Student: Which surface of the target, a glutaredoxin family protein, does this nanobody cover? Here are the two starting sequences, with residues numbered sequentially along each chain.
Target: MNCFSVFEKLWQRLKPQVESSRFAGFDLTKQPDELVLYKFDRCIFCQRVMGFIRQHQLPVSYRDVQETPAYRQELFQLTGRTQVPCLVIDGQPMLESADIVAYLRHIYVSADKPTHAS
Starting nanobody: QVQLQESGGGLVQAGGSLRLSCTASGRTSSIGLVGWFRQAPGKEREFVATVIWGNGNTDYADSVKGRFTISRDNAKNTVYLQMNSLKPEDTAVYYCAALAYKGPDSDDPEAYWGQGTQVTVSS

Tutor: Mostly a greasy helical face near the target's N-terminus: Phe7, Leu10, Trp11, Leu14 and Val18. Charged and polar residues such as Arg13, Gln17 and Arg22 surround it, and a second patch near the C-terminus includes Ala98, Ala102 and Arg105. The binder's Leu33, Ile52, Leu99 and Tyr101 cover the greasy part, while its Asp59 forms a salt bridge with Arg13. These structures and outcomes all come from modelling, and no experiment has checked them.

Student: Start with Asn55→Tyr. Asn55 is in CDR2 and touches the target's Ser21. What does a large aromatic ring do there?

Tutor: The mutation is computed to be unfavorable, so the starting design stays the running best. The model finds no reliable placement for the variant. Tyr is much bulkier than Asn, and a likely reason is that it fits poorly beside small Ser21.

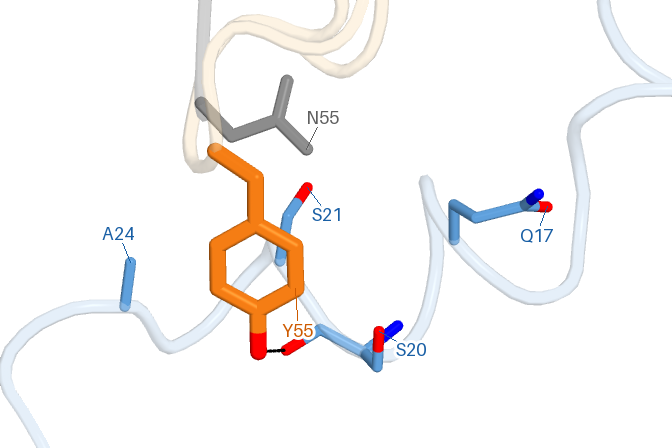
Asn55→Tyr, with the old side chain in gray, the new one in orange and target residues Gln17, Ser20, Ser21 and Ala24 in blue. Dashes in these pictures mark polar contacts in a single prediction; the text counts only contacts that most of the models share.

Student: Next is Leu33→Pro in CDR1. Leu33 sits against the target's Phe7, Trp11, Leu14 and Val18. Can Pro replace it?

Tutor: This one is computed to be unfavorable, and the starting design is kept. The variant's pose can't be trusted, so its new contacts are unknown. Pro is smaller than Leu and stiffens the backbone, so it probably fills the greasy pocket less well.

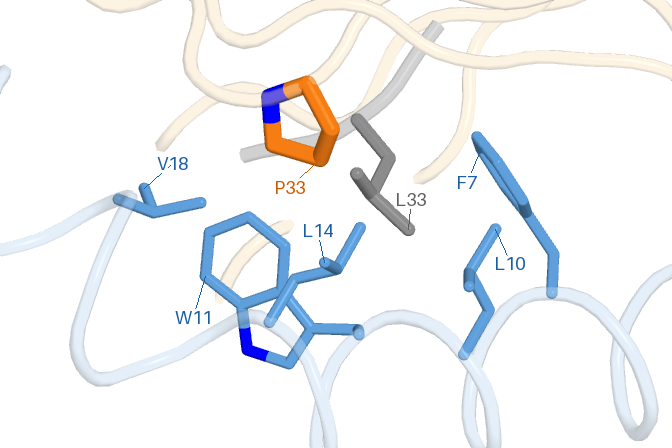
Leu33→Pro beside the target's Phe7, Leu10, Trp11, Leu14 and Val18.

Student: What about Gly32→Ser + Leu33→Tyr + Gly54→Gln? Leu33 has the contacts we just covered. Gly32 in CDR1 only grazes Val18, and Gly54 in CDR2 only grazes Ser21.

Tutor: Together they are computed to be unfavorable, and nothing is carried forward. The model can't settle on a pose. All three side chains are more polar than the ones they replace, which may suit this greasy surface badly, but the design can't say which mutation does the harm.

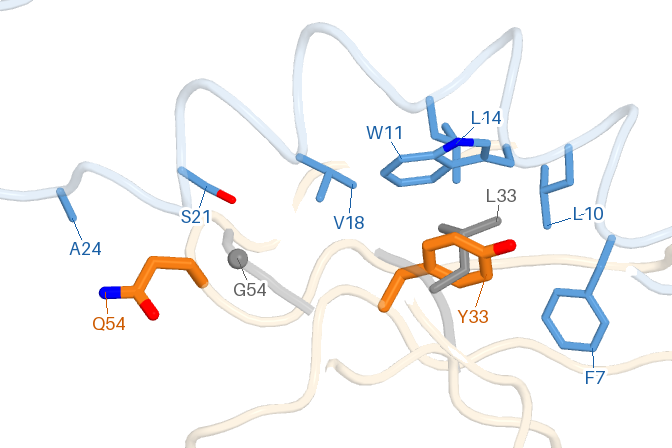
Leu33→Tyr and Gly54→Gln near the target's Phe7, Leu10, Trp11, Leu14, Val18, Ser21 and Ala24.

Student: Now Ile52→Pro + Asp59→Gly + Pro109→Ala. In CDR2, Ile52 covers Leu14, Gln17 and Val18, and Asp59 pairs with Arg13. In CDR3, Pro109 rests on Trp11.

Tutor: The trio is computed to be unfavorable, so the starting design remains the running best. No dependable pose emerges. Asp59→Gly removes the negative charge facing Arg13, and the other two trim greasy bulk. Any of these losses could matter, and they aren't separated here.

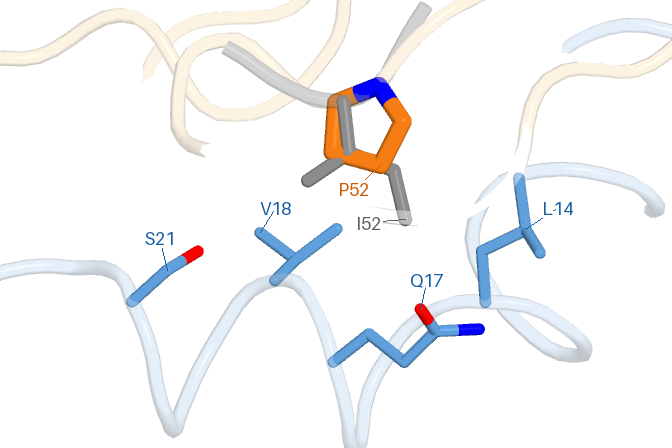
Ile52→Pro, laid onto the earlier design's pose, near the target's Leu14, Gln17, Val18 and Ser21.

Student: Consider Asp107→Met in CDR3. Asp107 lies close to the target's Glu19, which is also negative.

Tutor: This mutation is computed to be favorable and becomes the running best. Met107 now touches Glu19, Arg22, Phe23, Ala102 and His106. Tyr101 gives up Trp11 and Val18, and Asp105 loses its contact with Arg105. The gain plausibly comes from swapping a like-charge clash for a neutral, greasy side chain.

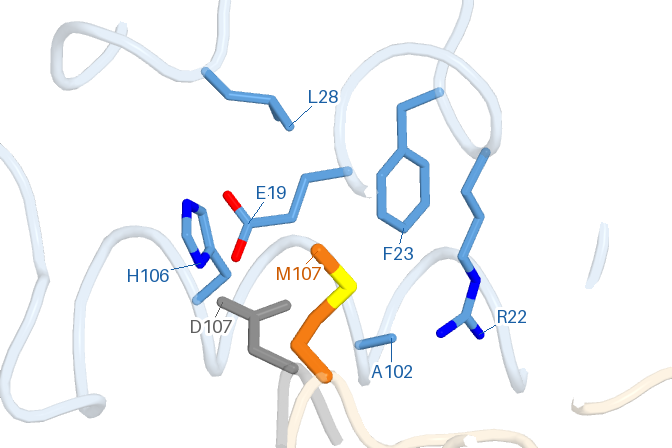
Asp107→Met, with the old binder laid onto the new pose, near the target's Glu19, Arg22, Phe23, Leu28, Ala102 and His106.

Student: On that background, try Gly32→Leu + Gly54→Ala + Gly103→Asn. Gly32 and Gly54 only graze Val18 and Ser21, and Gly103 in CDR3 has no steady contact.

Tutor: The combination is computed to be unfavorable, so the Met107 design stands. Its pose is too uncertain to read contacts from. Replacing three glycines may cost the loops flexibility, but this design alone can't assign blame.

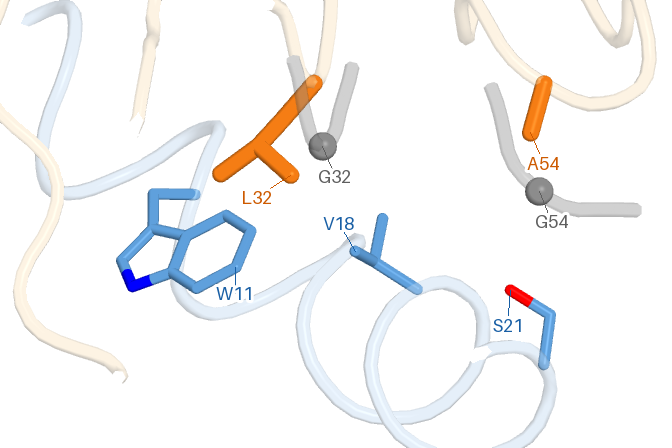
Gly32→Leu and Gly54→Ala near the target's Trp11, Val18 and Ser21.

Student: How about Ala111→Thr? Ala111, late in CDR3, touches Phe7.

Tutor: It is computed to be unfavorable, and the running best is unchanged. Thr111 still touches Phe7, while Met107 loses Arg22. Thr is larger and more polar, which may disturb a snug greasy spot, though the contacts explain little.

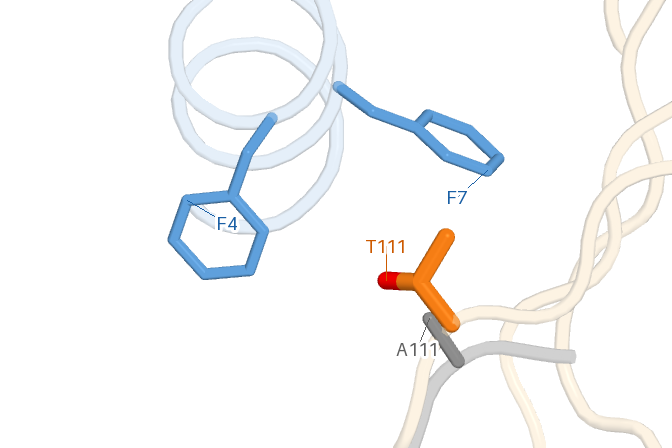
Ala111→Thr near the target's Phe4 and Phe7.

Student: Then Gly32→Leu by itself, where Gly32 barely reaches Val18?

Tutor: Alone, it is computed to be favorable and is carried forward. Leu32 covers Trp11, Val18 and Arg22, most likely because it adds greasy bulk where Gly had none. The binder also shifts: Arg27 reaches Phe45 and pairs with Glu96, and Ser29 hydrogen-bonds to Gln83. Some Glu44 and Tyr101 contacts are lost. So the earlier trio's trouble comes from Gly54→Ala, Gly103→Asn or the combination, not from Leu32 alone.

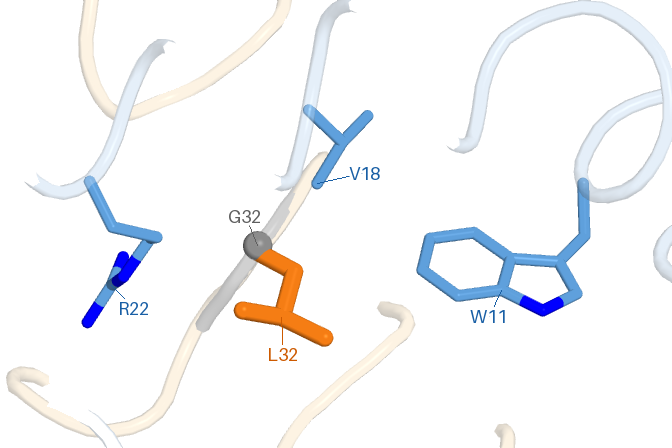
Gly32→Leu, with the old binder laid onto the new pose, near the target's Trp11, Val18 and Arg22.

Student: In this shifted pose, take Gly54→Ala + Ala98→Asn + Tyr101→Phe. Gly54 grazes Ser21 and Ala24, and Ala98 grazes Phe7. Tyr101 touches Glu96, Ala98 and Asp99, with a hydrogen bond to Asp99.

Tutor: The set is computed to be strongly unfavorable, and the Leu32 design is kept. No pose can be relied on. Phe lacks the hydroxyl that Tyr could offer Asp99, which may contribute, but the three effects stay tangled.

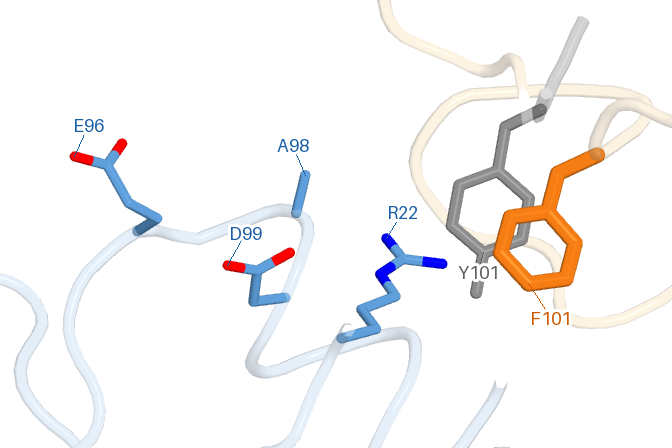
Tyr101→Phe near the target's Arg22, Glu96, Ala98 and Asp99.

Student: Ser30→Arg, in CDR1? Ser30's backbone hydrogen-bonds to Glu96.

Tutor: That is computed to be strongly unfavorable, so the running best holds. The model offers no credible pose. A positive charge ought to suit Glu96, so charge doesn't explain the result; Arg's size may be the problem.

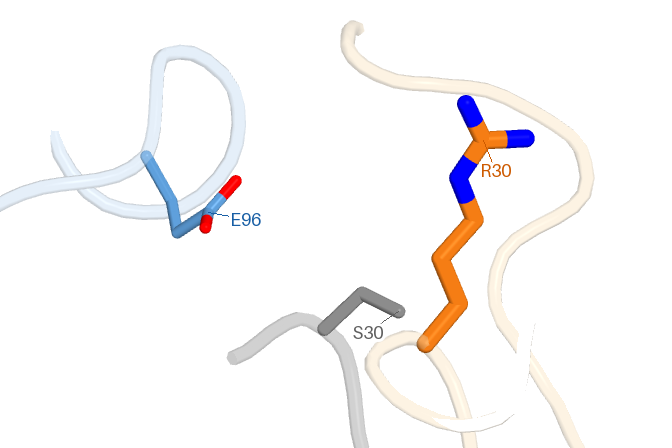
Ser30→Arg near the target's Glu96.

Student: And Thr50→Asp in CDR2, where Thr50 touches Leu10?

Tutor: It is computed to be strongly unfavorable and is dropped. The variant has no well-defined pose. Placing a negative charge against greasy Leu10 probably carries a heavy cost.

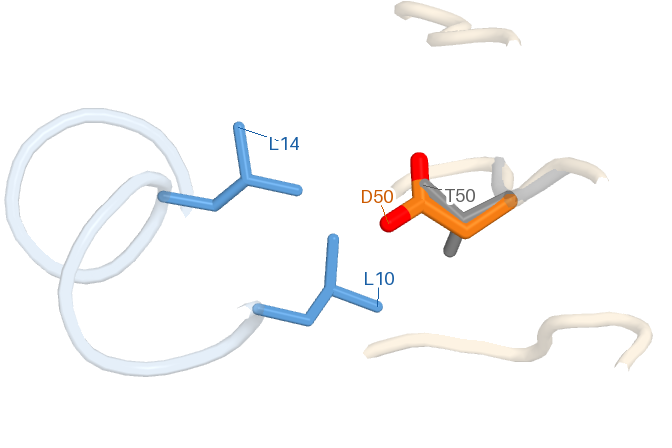
Thr50→Asp, laid onto the earlier design's pose, near the target's Leu10 and Leu14.

Student: Would Ser30→Gly behave differently from Arg? The backbone bond to Glu96 needs no side chain.

Tutor: Gly, too, is computed to be strongly unfavorable, and the Leu32 design stays. The pose is again unreliable. Gly makes the loop more flexible, which may loosen that backbone contact. With Arg also failing, a small side chain looks best here, though that is tentative.

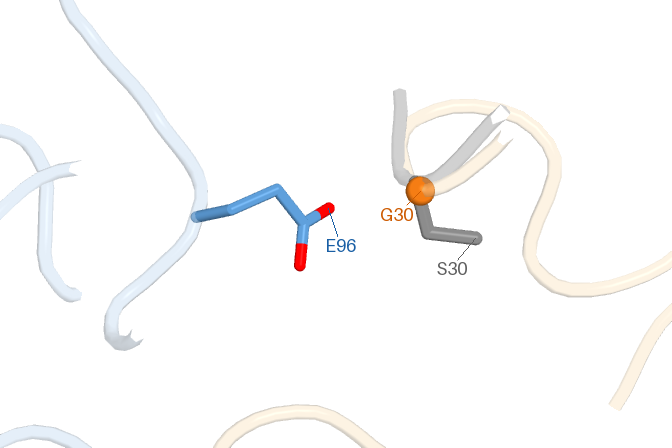
Ser30→Gly near the target's Glu96.

Student: What does Gly54→Arg do, given that Gly54 only brushes Ser21 and Ala24?

Tutor: It is computed to be neutral, so it isn't carried forward. Arg54 pairs with Asp99 and its side chain hydrogen-bonds to the backbone of Arg22. Meanwhile, Ile31 loses its backbone hydrogen bond to Arg22, and Leu32 loses its contact there. The new charge pairing is probably offset by those losses.

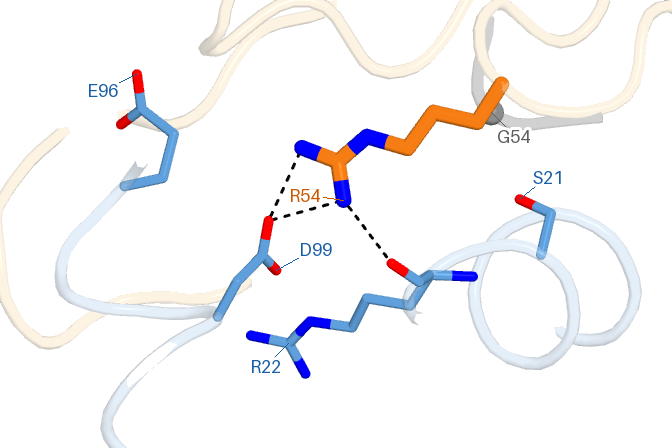
Gly54→Arg near the target's Ser21, Arg22, Glu96 and Asp99.

Student: Next, Tyr101→Asp. Tyr101 still touches Glu96, Ala98 and Asp99 and hydrogen-bonds to Asp99.

Tutor: The mutation is computed to be strongly unfavorable, and Tyr101 remains. No pose is convincing. Asp brings a negative charge toward Glu96 and Asp99, so repulsion is a likely cause.

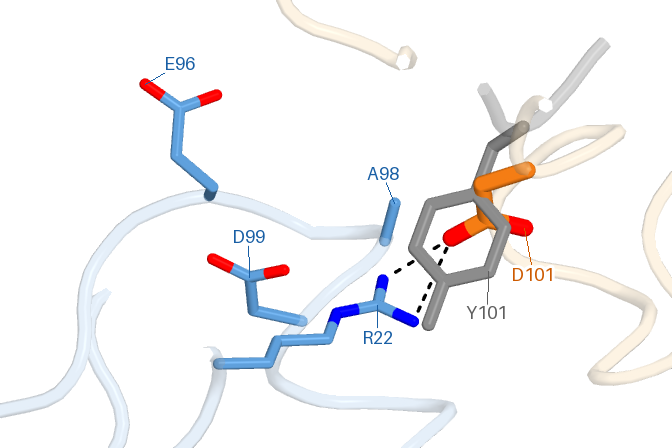
Tyr101→Asp near the target's Arg22, Glu96, Ala98 and Asp99.

Student: Now Ile31→Val + Pro109→Ser + Glu110→Ser. Ile31 in CDR1 makes a backbone hydrogen bond to Arg22, Pro109 rests on Trp11, and Glu110 has no steady contact.

Tutor: Together they are computed to be favorable, and all three join the running best. Val31 keeps the backbone bond, while neither new Ser holds a steady contact. Elsewhere, Arg45 and Trp113 both reach Cys3. The contacts don't clearly explain the gain, and no single mutation can be credited.

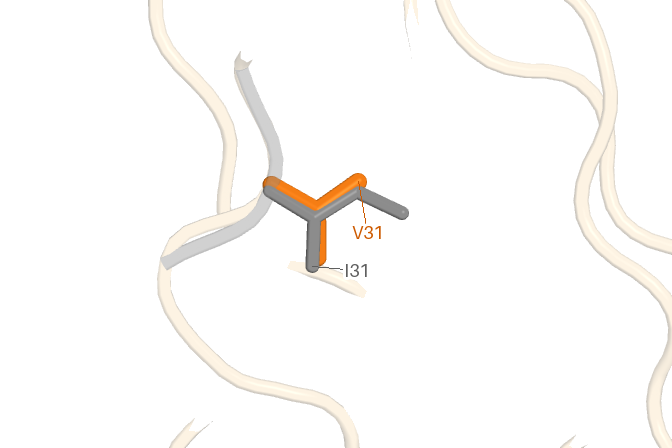
Ile31→Val, with no target residue close enough to be drawn.

Student: Asp105→Gly? In the current pose, this CDR3 residue forms a salt bridge with Arg48.

Tutor: It is computed to be unfavorable, so Asp105 stays. Gly105 makes a backbone hydrogen bond to Ser97, and Met107 gains Ala98 and Ala102. Those gains apparently don't repay the lost charge pairing with Arg48.

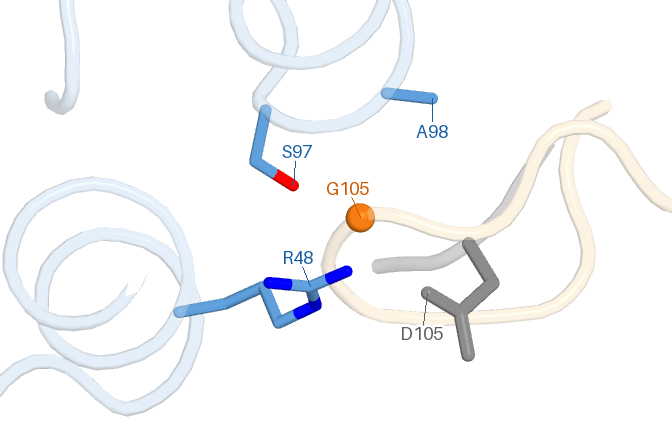
Asp105→Gly near the target's Arg48, Ser97 and Ala98.

Student: Finally, Arg27→Thr + Asn55→Gly + Asp105→Glu. Arg27 touches Phe45 and pairs with Glu96, Asn55 touches Ser21, and Asp105 pairs with Arg48.

Tutor: The trio is computed to be strongly unfavorable and is rejected, with no dependable pose. Thr can't replace Arg27's positive charge near Glu96, a plausible part of the cost. Glu keeps Asp's charge but is longer, and its own effect can't be isolated.

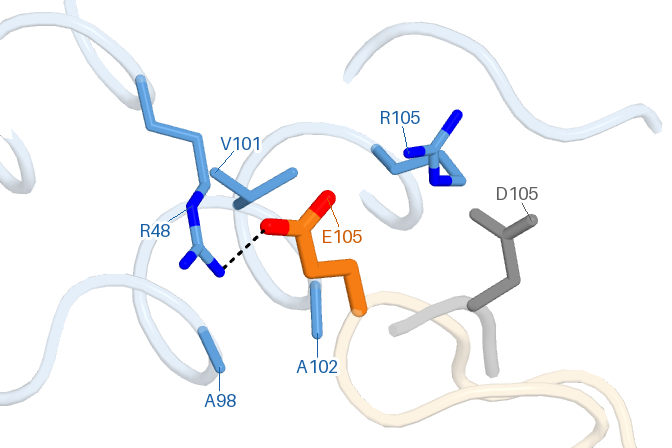
Asp105→Glu near the target's Arg48, Ala98, Val101, Ala102 and Arg105.

Student: So which design ends up best?

Tutor: The one carrying Ile31→Val, Gly32→Leu, Asp107→Met, Pro109→Ser and Glu110→Ser. Relative to the start, it is computed to be strongly favorable, with moderate confidence in its interface.
Final nanobody: QVQLQESGGGLVQAGGSLRLSCTASGRTSSVLLVGWFRQAPGKEREFVATVIWGNGNTDYADSVKGRFTISRDNAKNTVYLQMNSLKPEDTAVYYCAALAYKGPDSMDSSAYWGQGTQVTVSS

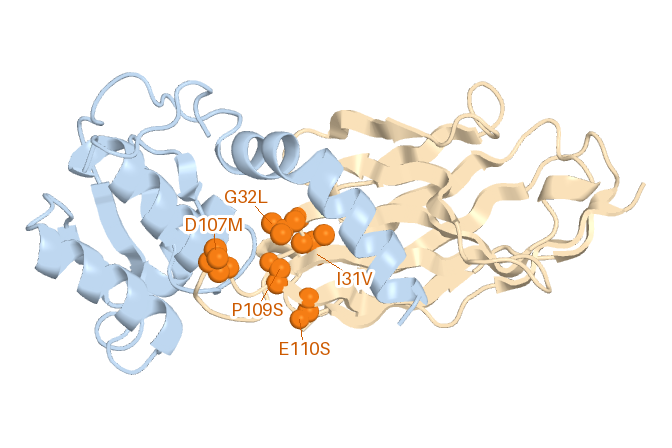
The whole final complex, with the target in pale blue, the binder in pale orange and the side chains that differ from the start as orange spheres.

Student: What does this target want from a binder?

Tutor: The predictions favor greasy side chains over the helical face. Leu32 covers Trp11 and Val18, Leu33 and Leu99 meet Phe7, and Ile52 meets Val18. Pro at 33 is disfavored, and Tyr there fails only in company. Thr50 should stay uncharged beside Leu10, and Ala111 is better left small.

Around the rim, charges should be complementary: Arg27 with Glu96, Asp59 with Arg13, and Asp105 with Arg48. Losing Asp105 to Gly is unfavorable on its own, but the evidence for the other two comes from combined mutations. Tyr101 suits Glu96 and Asp99, where Asp does not; Phe is less certain because it was never tried alone. At 107, neutral Met is preferred to an Asp facing Glu19.

Ser30 tolerates neither Arg nor Gly, and Asn55 does not welcome a bulky Tyr. Position 54 gains nothing overall from Arg, even with new polar contacts. Avoid negative charge near Glu19, Glu96 and Asp99, and don't assume that an added contact means stronger predicted binding.